Design review of a minibinder against a Saprospiraceae S9 family peptidase

A methionine on a β-strand, close to a patch of leucine and isoleucine side chains, marked the site on this target, an S9 family peptidase from a Saprospiraceae bacterium. A histidine, a run of glycines and several charged residues bordered the patch. All structures and effects on binding described here were computed, and none was measured.

Target sequence: MHNEYPSPDGRFLLQTSNYEVRMSHWIEEPYLQDLSKDETVFDLVGSGWSLYRYHWGGGGQSLLLELRRYPGRDPSVIVLADLASGRVRTMTDEDELFERIKASGPPPDFLSREERELGRLRSLLHY

Starting binder, 90 residues: GKLKKYKESKVDVEETEDAIIITLDDGTTIILPKKDLDDVEVTSSPGDFNDPNDLVIYFITAKDKDGKIIEIDVVIVIEGKNLTIFIFIN

Here is the predicted structure of the unmutated complex.
């Protein structure tokens, strides 16, 4: 069972591989394909990371993901993928300025990750 | 310093001599100081604030006094009338 979420420009296809765990709770593990190159950009099937939210930007030039690992206490991970360059940025909900910044002042240093390329996303998420 | 205005509607990105200032239409202000930074460059993605389901991204690059590249991405998620802002820093 899976869901499909094409980018507005049709170049990319975000998909989830879905399975049910106890008490009708669904896990939706994402993977992303670049249809123009017939390539897998990332694949989190088998990782336990479930797609909670996604947003396409610029018609498909960017993709924002919110990932959660259920059940457990692992923080949510926000992933920004610049699909034109293949660049990936991440942060967790433990970061002080994670998602709803309403404060004045300089942003703090986020936890820098060595995984700045889309091909390294799985290792960043411990998969 | 040179003043740049990148948006005029619901979110305004303004580059001053001392800072990059992001102002939301509710008056919320995010200030990214430029102290000890060189070669500040601000570009944006082709997102549209009038689209109820889009991302608008400001890519900010600079060099610190030691020549280290600093990268800041300001990501604005548009969900109907709601804005959520993420700031990614190198």
């Amino acid at each position: 069972m899976h869901n499909e979420y094409p980018s507005p420009d049709g170049r990319f296809l975000l998909q989830t591989s879905n399975y049910e765990v106890r008490m009708s709770h669904w896990i939706e593990e994402p993977y992303l394909q670049d249809l123009s190159k017939d390539e897998t950009v990332f694949d989190l099937v088998g990782s336990g990371w479930s797609l909670y939210r996604y947003h396409w930007g610029g018609g498909g030039q960017s993709l924002l993901l919110e990932l959660r690992r259920y059940p457990g206490r692992d923080p949510s991970v926000i992933v920004l993928a610049d699909l034109a360059s293949g660049r990936v940025r991440t942060m967790t909900d433990e970061d002080e300025l994670f998602e709803r910044i309403k404060a004045s002042g300089p942003p703090p240093d986020f936890l820098s990750r060595e995984e700045r390329e889309l091909g390294r996303l799985r290792s960043l998420l411990h998969y | 310093g040179k003043l740049k205005k990148y948006k005029e509607s619901k979110v305004d990105v303004e580059e001053t001599e001392d800072a990059i200032i992001i102002t939301l239409d509710d008056g919320t202000t995010i200030i990214l100081p430029k102290k000890d930074l060189d070669d500040v460059e601000v570009t944006s993605s082709p997102g549209d604030f009038n689209d109820p389901n889009d991302l608008v991204i400001y890519f900010i690059t600079a060099k610190d006094k030691d020549g280290k590249i600093i990268e800041i991405d300001v990501v604005i998620v548009i969900e109907g009338k709601n804005l959520t802002i993420f700031i990614f820093i190198n």

In the starting model, the binder laid a β-sheet across the target's strands. Binder F88 rested on the methionine, M91, while binder L55, V75 and F86 reached target L64, L80 and I78, respectively. Each variant was compared with the parent sequence, the best design up to that point.

Variant 1. L55->Q/F88->D replaced a binder leucine that touched target H55, W56, G57, S62 and L64, and a phenylalanine that lay on target L80 and M91. Predicted affinity was far lower, and the binder could not be placed reliably. Polar groups probably made poor cover for this largely nonpolar surface, although the two effects could not be separated.

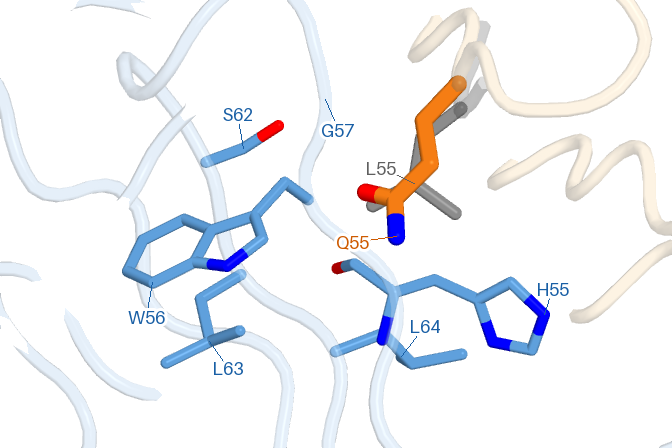
Binder edit L55->Q is overlaid on the parent's pose, with the old side chain gray, the new one orange, and target H55, W56, G57, S62, L63 and L64 blue. Each close-up shows one of several predicted models, with close polar atoms joined by dashes; the text follows the consensus of the predictions, so the two can differ.

Variant 2. E79->F/I89->L changed a binder glutamate resting against target H55 and an isoleucine with no consistent target contact. The variant ranked lower. Its placement was uncertain, so no contacts were available to explain the loss or assign it to either edit.

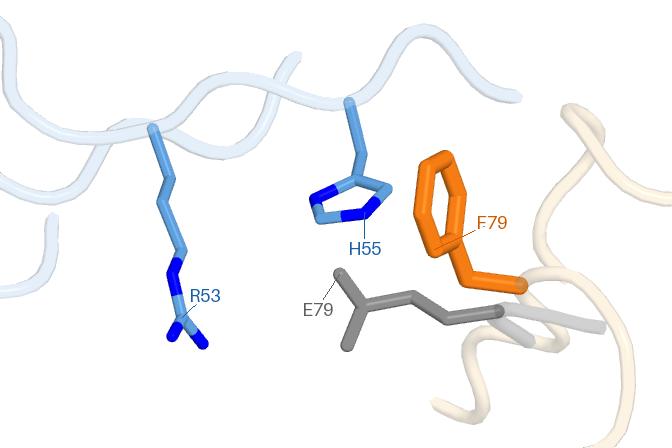
Binder edit E79->F is overlaid on the parent's pose beside target R53 and H55.

Variant 3. D54->I removed a binder aspartate that hydrogen-bonded to the backbone of target G58, in the glycine-rich loop. The edit was predicted to be harmful, and no dependable complex emerged. An isoleucine side chain carries no charge and cannot hydrogen-bond, which likely made it a poor partner for the loop's backbone.

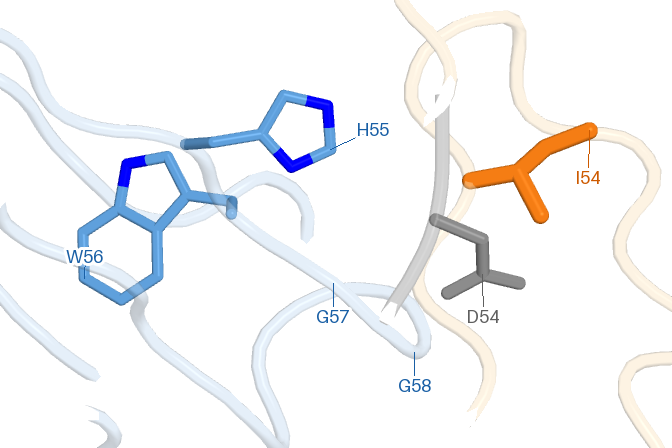
Binder edit D54->I is shown with target H55, W56, G57 and G58.

Variant 4. V75->L lengthened a binder side chain that sat against target L80. Predicted affinity was lower, with no well-defined binding mode. Both residues are hydrophobic, so shape was the likelier cause: valine is smaller, and its β-branching suits a strand.

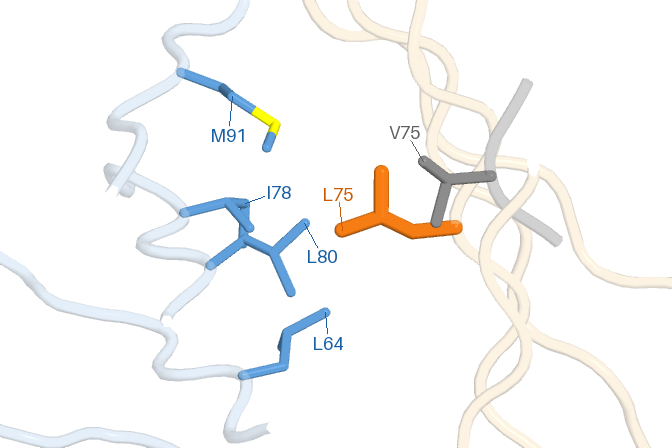
Binder edit V75->L appears among target L64, I78, L80 and M91.

Variant 5. T28->N altered a residue on the binder's fourth strand that made no lasting contact with the target. This variant ranked higher and became the parent sequence. N28 had no steady target partner either, but the binder shifted on the site. The effect was presumably indirect, and the contacts did not explain it.

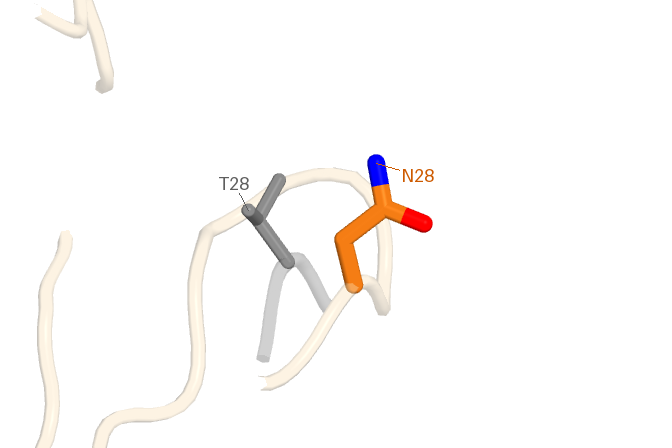
Binder edit T28->N is shown with the old binder overlaid on the new pose and no target residue near enough to draw.

Variant 6. S44->K/F86->Y changed a binder serine with no regular target contact and a phenylalanine lying on target L64 and I78. Predicted affinity was far higher, and both edits were carried forward. Y86 kept the ring's packing and added a hydrogen bond to target E66, whereas K44 found no steady partner. Binder L3, F59 and V75 gained contacts with target D93, D82 and M91, respectively, and binder K5 no longer sat near the like-charged target R53. Binder E71 lost its salt bridge to target R87, and binder E79 left target H55. A hydroxyl reaching the patch's polar rim plausibly helped, but neither edit was tested alone.

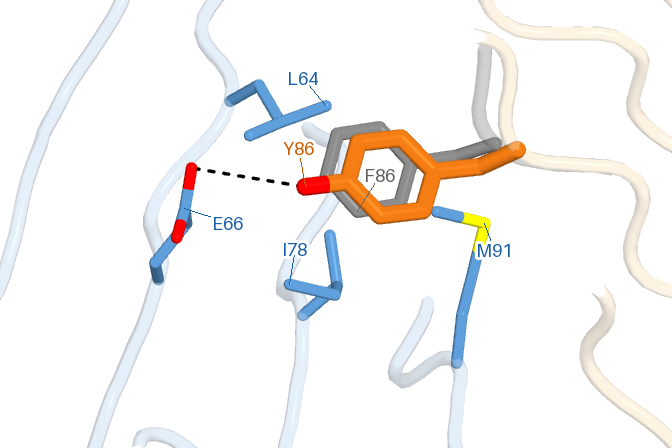
Binder edit F86->Y is shown with target L64, E66, I78 and M91.

Variant 7. L55->A/N90->D shortened the binder leucine, then nestled against target W56, G57, S62, L63 and L64, and replaced a terminal asparagine that grazed target R89 and Y127. The pair was predicted to be harmful. A55 made a backbone-to-backbone hydrogen bond with target W56, and D90 formed a salt bridge with target R89. These apparently did not make up for the leucine's packing, or for the contacts lost by binder L3 and I57.

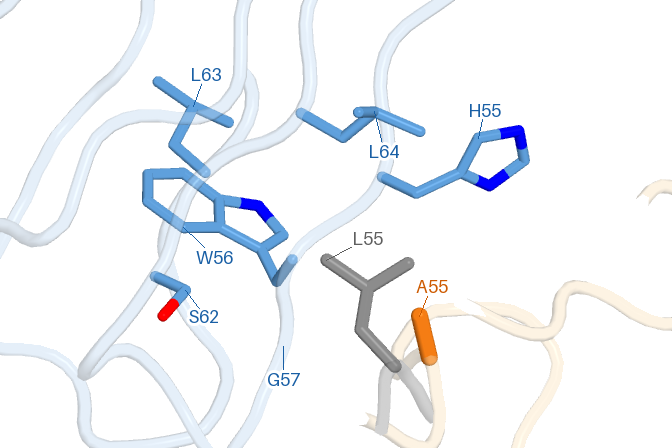
Binder edit L55->A is shown against target H55, W56, G57, S62, L63 and L64.

Variant 8. Y86->T/F88->R removed both rings from the binder's last strand. Y86 had touched target L64 and I78 and hydrogen-bonded to E66, while F88 had covered target M91. The variant ranked far lower and had no reliable placement. Losing so much aromatic surface probably left the hydrophobic patch poorly covered.

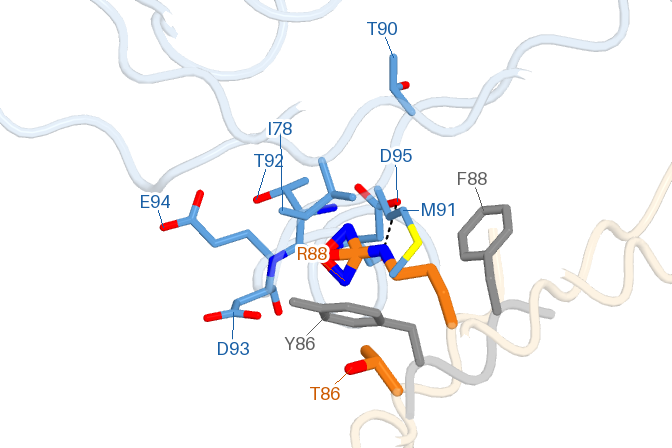
Binder edits Y86->T/F88->R appear with target I78 and T90 through D95.

Variant 9. F88->L exchanged the binder ring on target M91 for a smaller aliphatic group. Predicted affinity was much lower. L88 still touched M91, but binder V75 no longer did, binder F59 left target D82, and binder Y86 lost its hydrogen bond to target E66. The larger side chain seemed to support neighbouring contacts in a way that hydrophobicity alone could not.

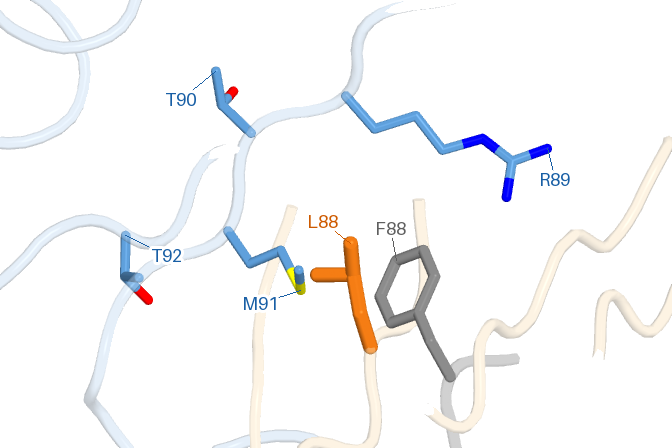
Binder edit F88->L is shown beside target R89, T90, M91 and T92.

Variant 10. L55->Q/Y86->V replaced the binder leucine lying on target W56, G57 and S62 through L64, and the tyrosine engaging target L64, E66 and I78. Together the edits were predicted to be very harmful, and the complex was too uncertain to interpret. Reduced hydrophobic packing around target L64 was a likely cause, though each edit's share was unknown.

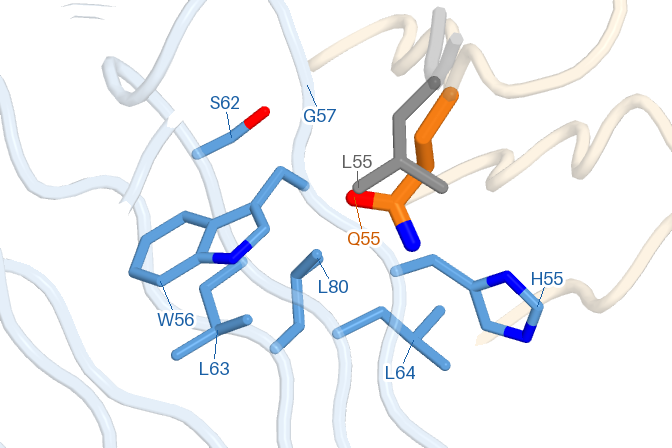
Binder edit L55->Q is overlaid on the parent's pose near target H55 through G57, S62 through L64, and L80.

Variant 11. F59->Y/D73->T changed a binder phenylalanine touching target D82 and R87, and an aspartate that lay against target L80 and R89 and formed a salt bridge with the latter. The pair was predicted to be helpful, and both edits joined the parent sequence. Y59 now rested on target L80, and T73 hydrogen-bonded to target R89. Binder E71 and E79 regained target R87 and H55, respectively, while binder L3 left target D93 and binder Y86 lost its bond to target E66. Threonine's preference for strands and the ring's new seat may both have contributed. Evidently, neither the R89 salt bridge nor the E66 bond was indispensable.

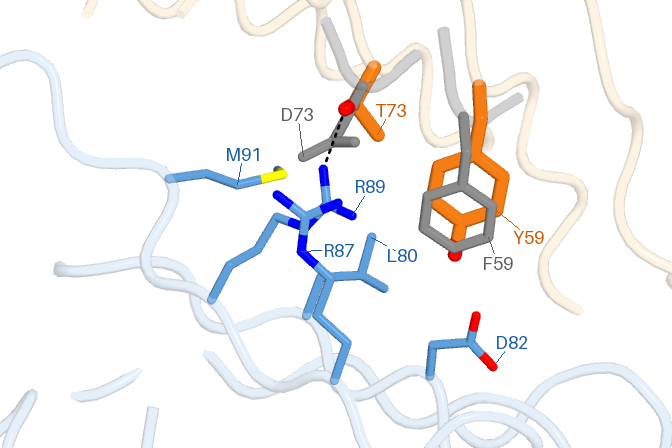
Binder edits F59->Y/D73->T are shown with target L80, D82, R87, R89 and M91.

Variant 12. L55->Y/V75->E put a ring in place of the binder leucine contacting target H55 through G57 and S62 through L64, and an acid in place of the valine on target L64 and M91. This variant ranked far lower, and its docking was unresolved. Tyrosine may have been too bulky, and burying a carboxylate among nonpolar groups is costly; either could have been responsible.

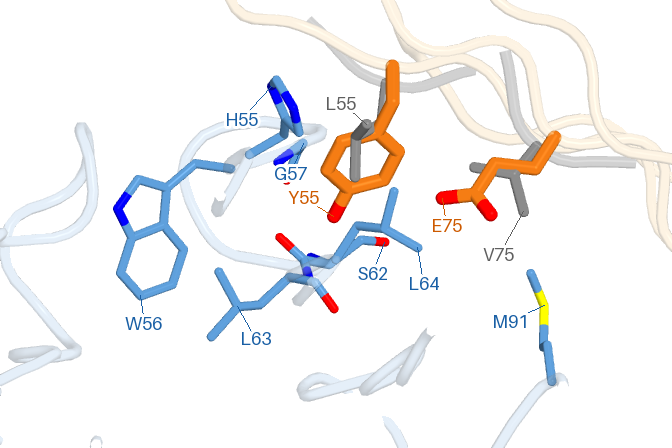
Binder edits L55->Y/V75->E are overlaid on the parent's pose with target H55 through G57, S62 through L64, and M91.

Variant 13. D54->N swapped the binder aspartate bonded to the target G58 backbone for its neutral amide. Predicted affinity was far lower. N54 hydrogen-bonded to the backbone of target G59 and made a main-chain bond with target W56. The binder shifted, with its L3 and V75 leaving target M91 and its L55 leaving target S62. The carboxylate may therefore have helped to hold the whole sheet in position.

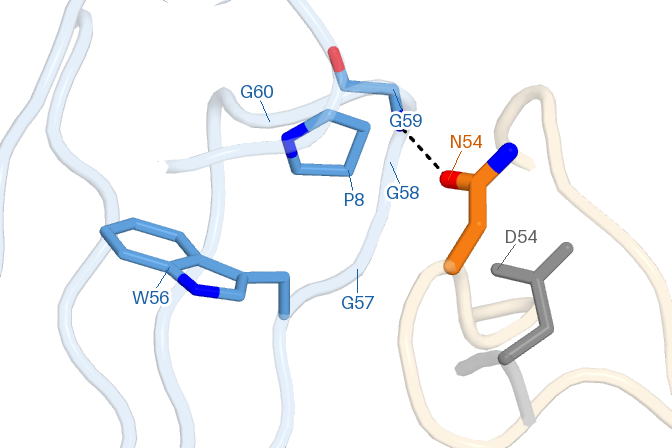
Binder edit D54->N is shown near target P8 and W56 through G60, with the old binder overlaid on the new pose.

Variant 14. Y86->F/F88->R changed the binder tyrosine on target L64, I78 and M91 and the phenylalanine on target M91 and T92. The variant ranked lower. F86 kept target L64 and I78. R88 lay along target M91, formed a salt bridge with D95, and hydrogen-bonded to Y127 and the T90 backbone, but it also approached the positive target R89. That repulsion and the lost ring may have outweighed the new bonds. The penalty was milder than in variant 8, suggesting value in a ring at binder position 86, although the parents differed.

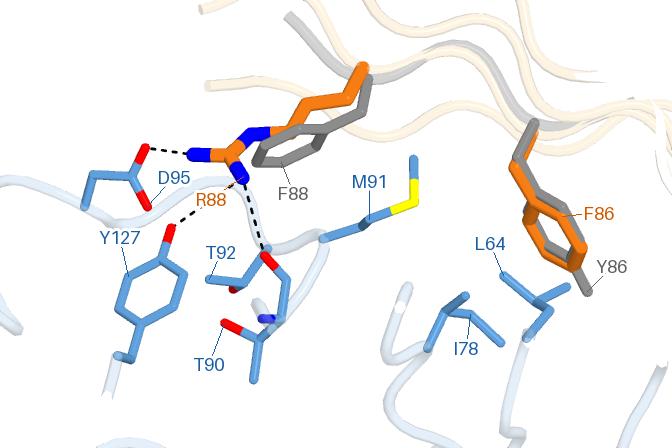
Binder edits Y86->F/F88->R appear with target L64, I78, T90, M91, T92, D95 and Y127.

Variant 15. L3->F/P46->A enlarged a binder leucine touching target M91 and replaced a loop proline resting on target Q61. Predicted affinity was lower. F3 spread over target I78, M91, T92 and D93 and made a backbone bond with T92, whereas A46 only brushed target G58 and Q61. The binder moved, taking its V75 off target M91 and bringing its K5 near target R53. That movement or the missing proline may have cost more than the added contacts provided.

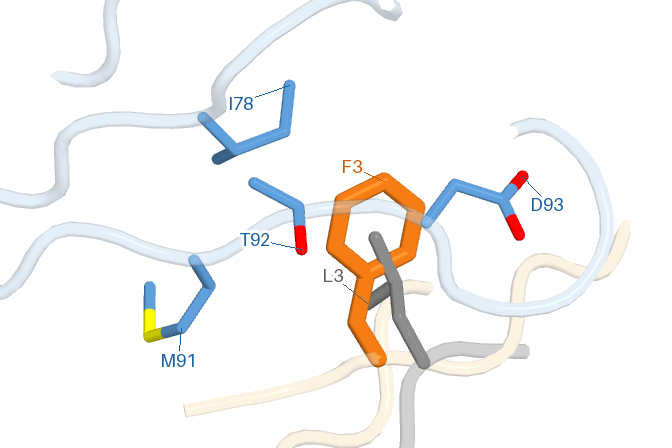
Binder edit L3->F is shown with target I78, M91, T92 and D93.

Variant 16. K2->Y/E71->L replaced a binder lysine that skimmed target D93 and the glutamate that formed a salt bridge with target R87. The combination was predicted to be strongly harmful. Y2 hardly reached target M91, and L71 only grazed target R87 and R89. Despite some new contacts elsewhere, binder L55, I57 and V75 parted from target S62, L80 and M91, respectively. Losing the salt bridge was a plausible cause, but it was not isolated.

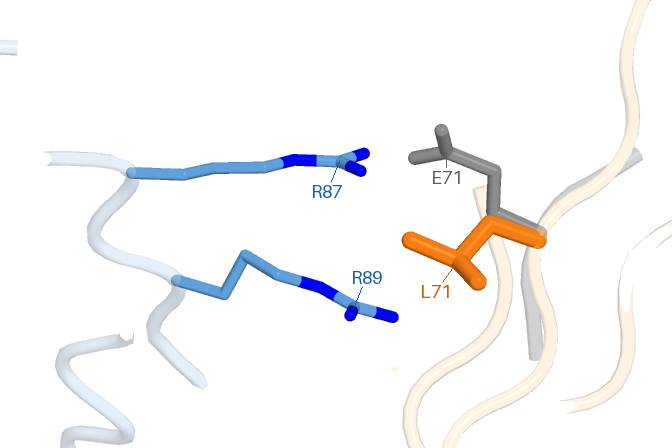
Binder edit E71->L is shown beside target R87 and R89, with the old binder overlaid on the new pose.

Variant 17. D54->Q put a longer, neutral side chain where the binder aspartate bonded to the target G58 backbone. The variant ranked lower. Q54 hydrogen-bonded to target H55 instead. Taken with the isoleucine and asparagine results, this suggested that a short, charged acceptor suited the loop best.

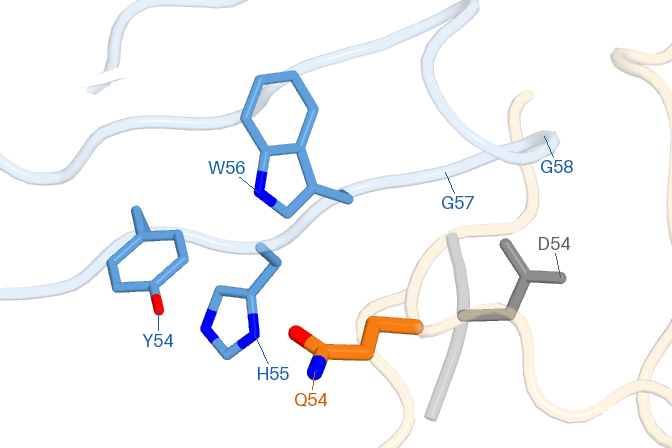
Binder edit D54->Q appears with target Y54 through G58.

Variant 18. K2->Y/K7->D changed two lysines on the binder's first strand, one in faint contact with target D93 and the other near the like-charged target R53. Predicted affinity was much lower. Neither new residue held a steady contact. The binder shifted, its K5 approached target R53, and its V75 left target M91. One repulsion seemed to have been traded for another, though the contacts did not fully explain so large a loss.

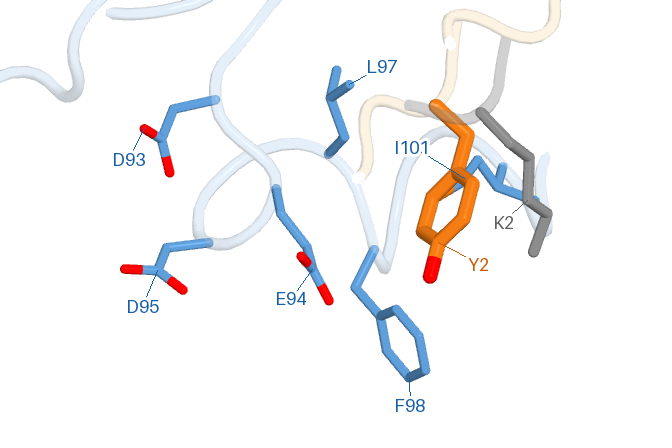
Binder edit K2->Y is shown with target D93, E94, D95, L97, F98 and I101.

The best design was variant 11, which carried T28->N/S44->K/F59->Y/D73->T/F86->Y. It ranked far higher than the starting binder, and its interface was predicted with confidence.

Final sequence: GKLKKYKESKVDVEETEDAIIITLDDGNTIILPKKDLDDVEVTKSPGDFNDPNDLVIYYITAKDKDGKIIEITVVIVIEGKNLTIYIFIN

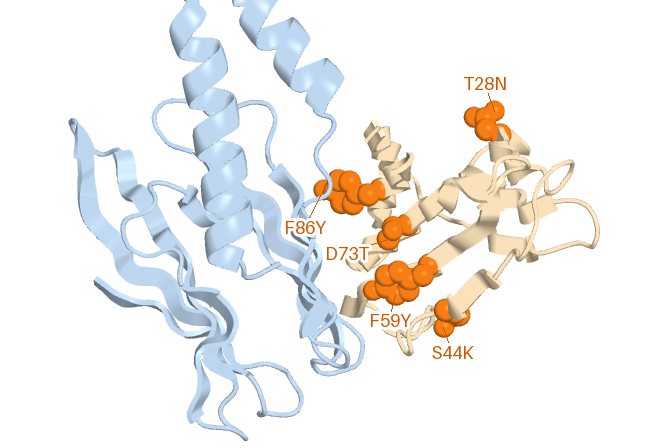
The final complex is shown with the target pale blue, the binder pale orange, and the side chains that differ from the start as orange spheres.

The predictions favored a binder sheet with a closely fitted hydrophobic centre. This meant leucine at binder position 55 against target H55 through G57 and S62 through L64, a compact valine at 75 on target L64 and M91, an aromatic ring at 86 over target L64 and I78, and phenylalanine at 88 on target M91. Single edits supported the choices at 75 and 88, while the evidence for 55 and 86 came from paired edits.

Around that centre, the predictions favored aspartate at binder position 54 for the target G58 backbone, over every replacement tried. With less certainty, they favored binder E71 opposite target R87, binder T73 opposite target R89, and binder Y59 on target L80. Binder N28 and K44 were retained without a clear role at the interface.

The predictions argued against polar, very small or bulky residues at binder position 55, added size or charge at 75, removal of either ring at 86 or 88, and loss of the acid at 54. Even conservative edits could be costly, and extra contacts at the rim did not rescue variants in which binder V75 came away from target M91.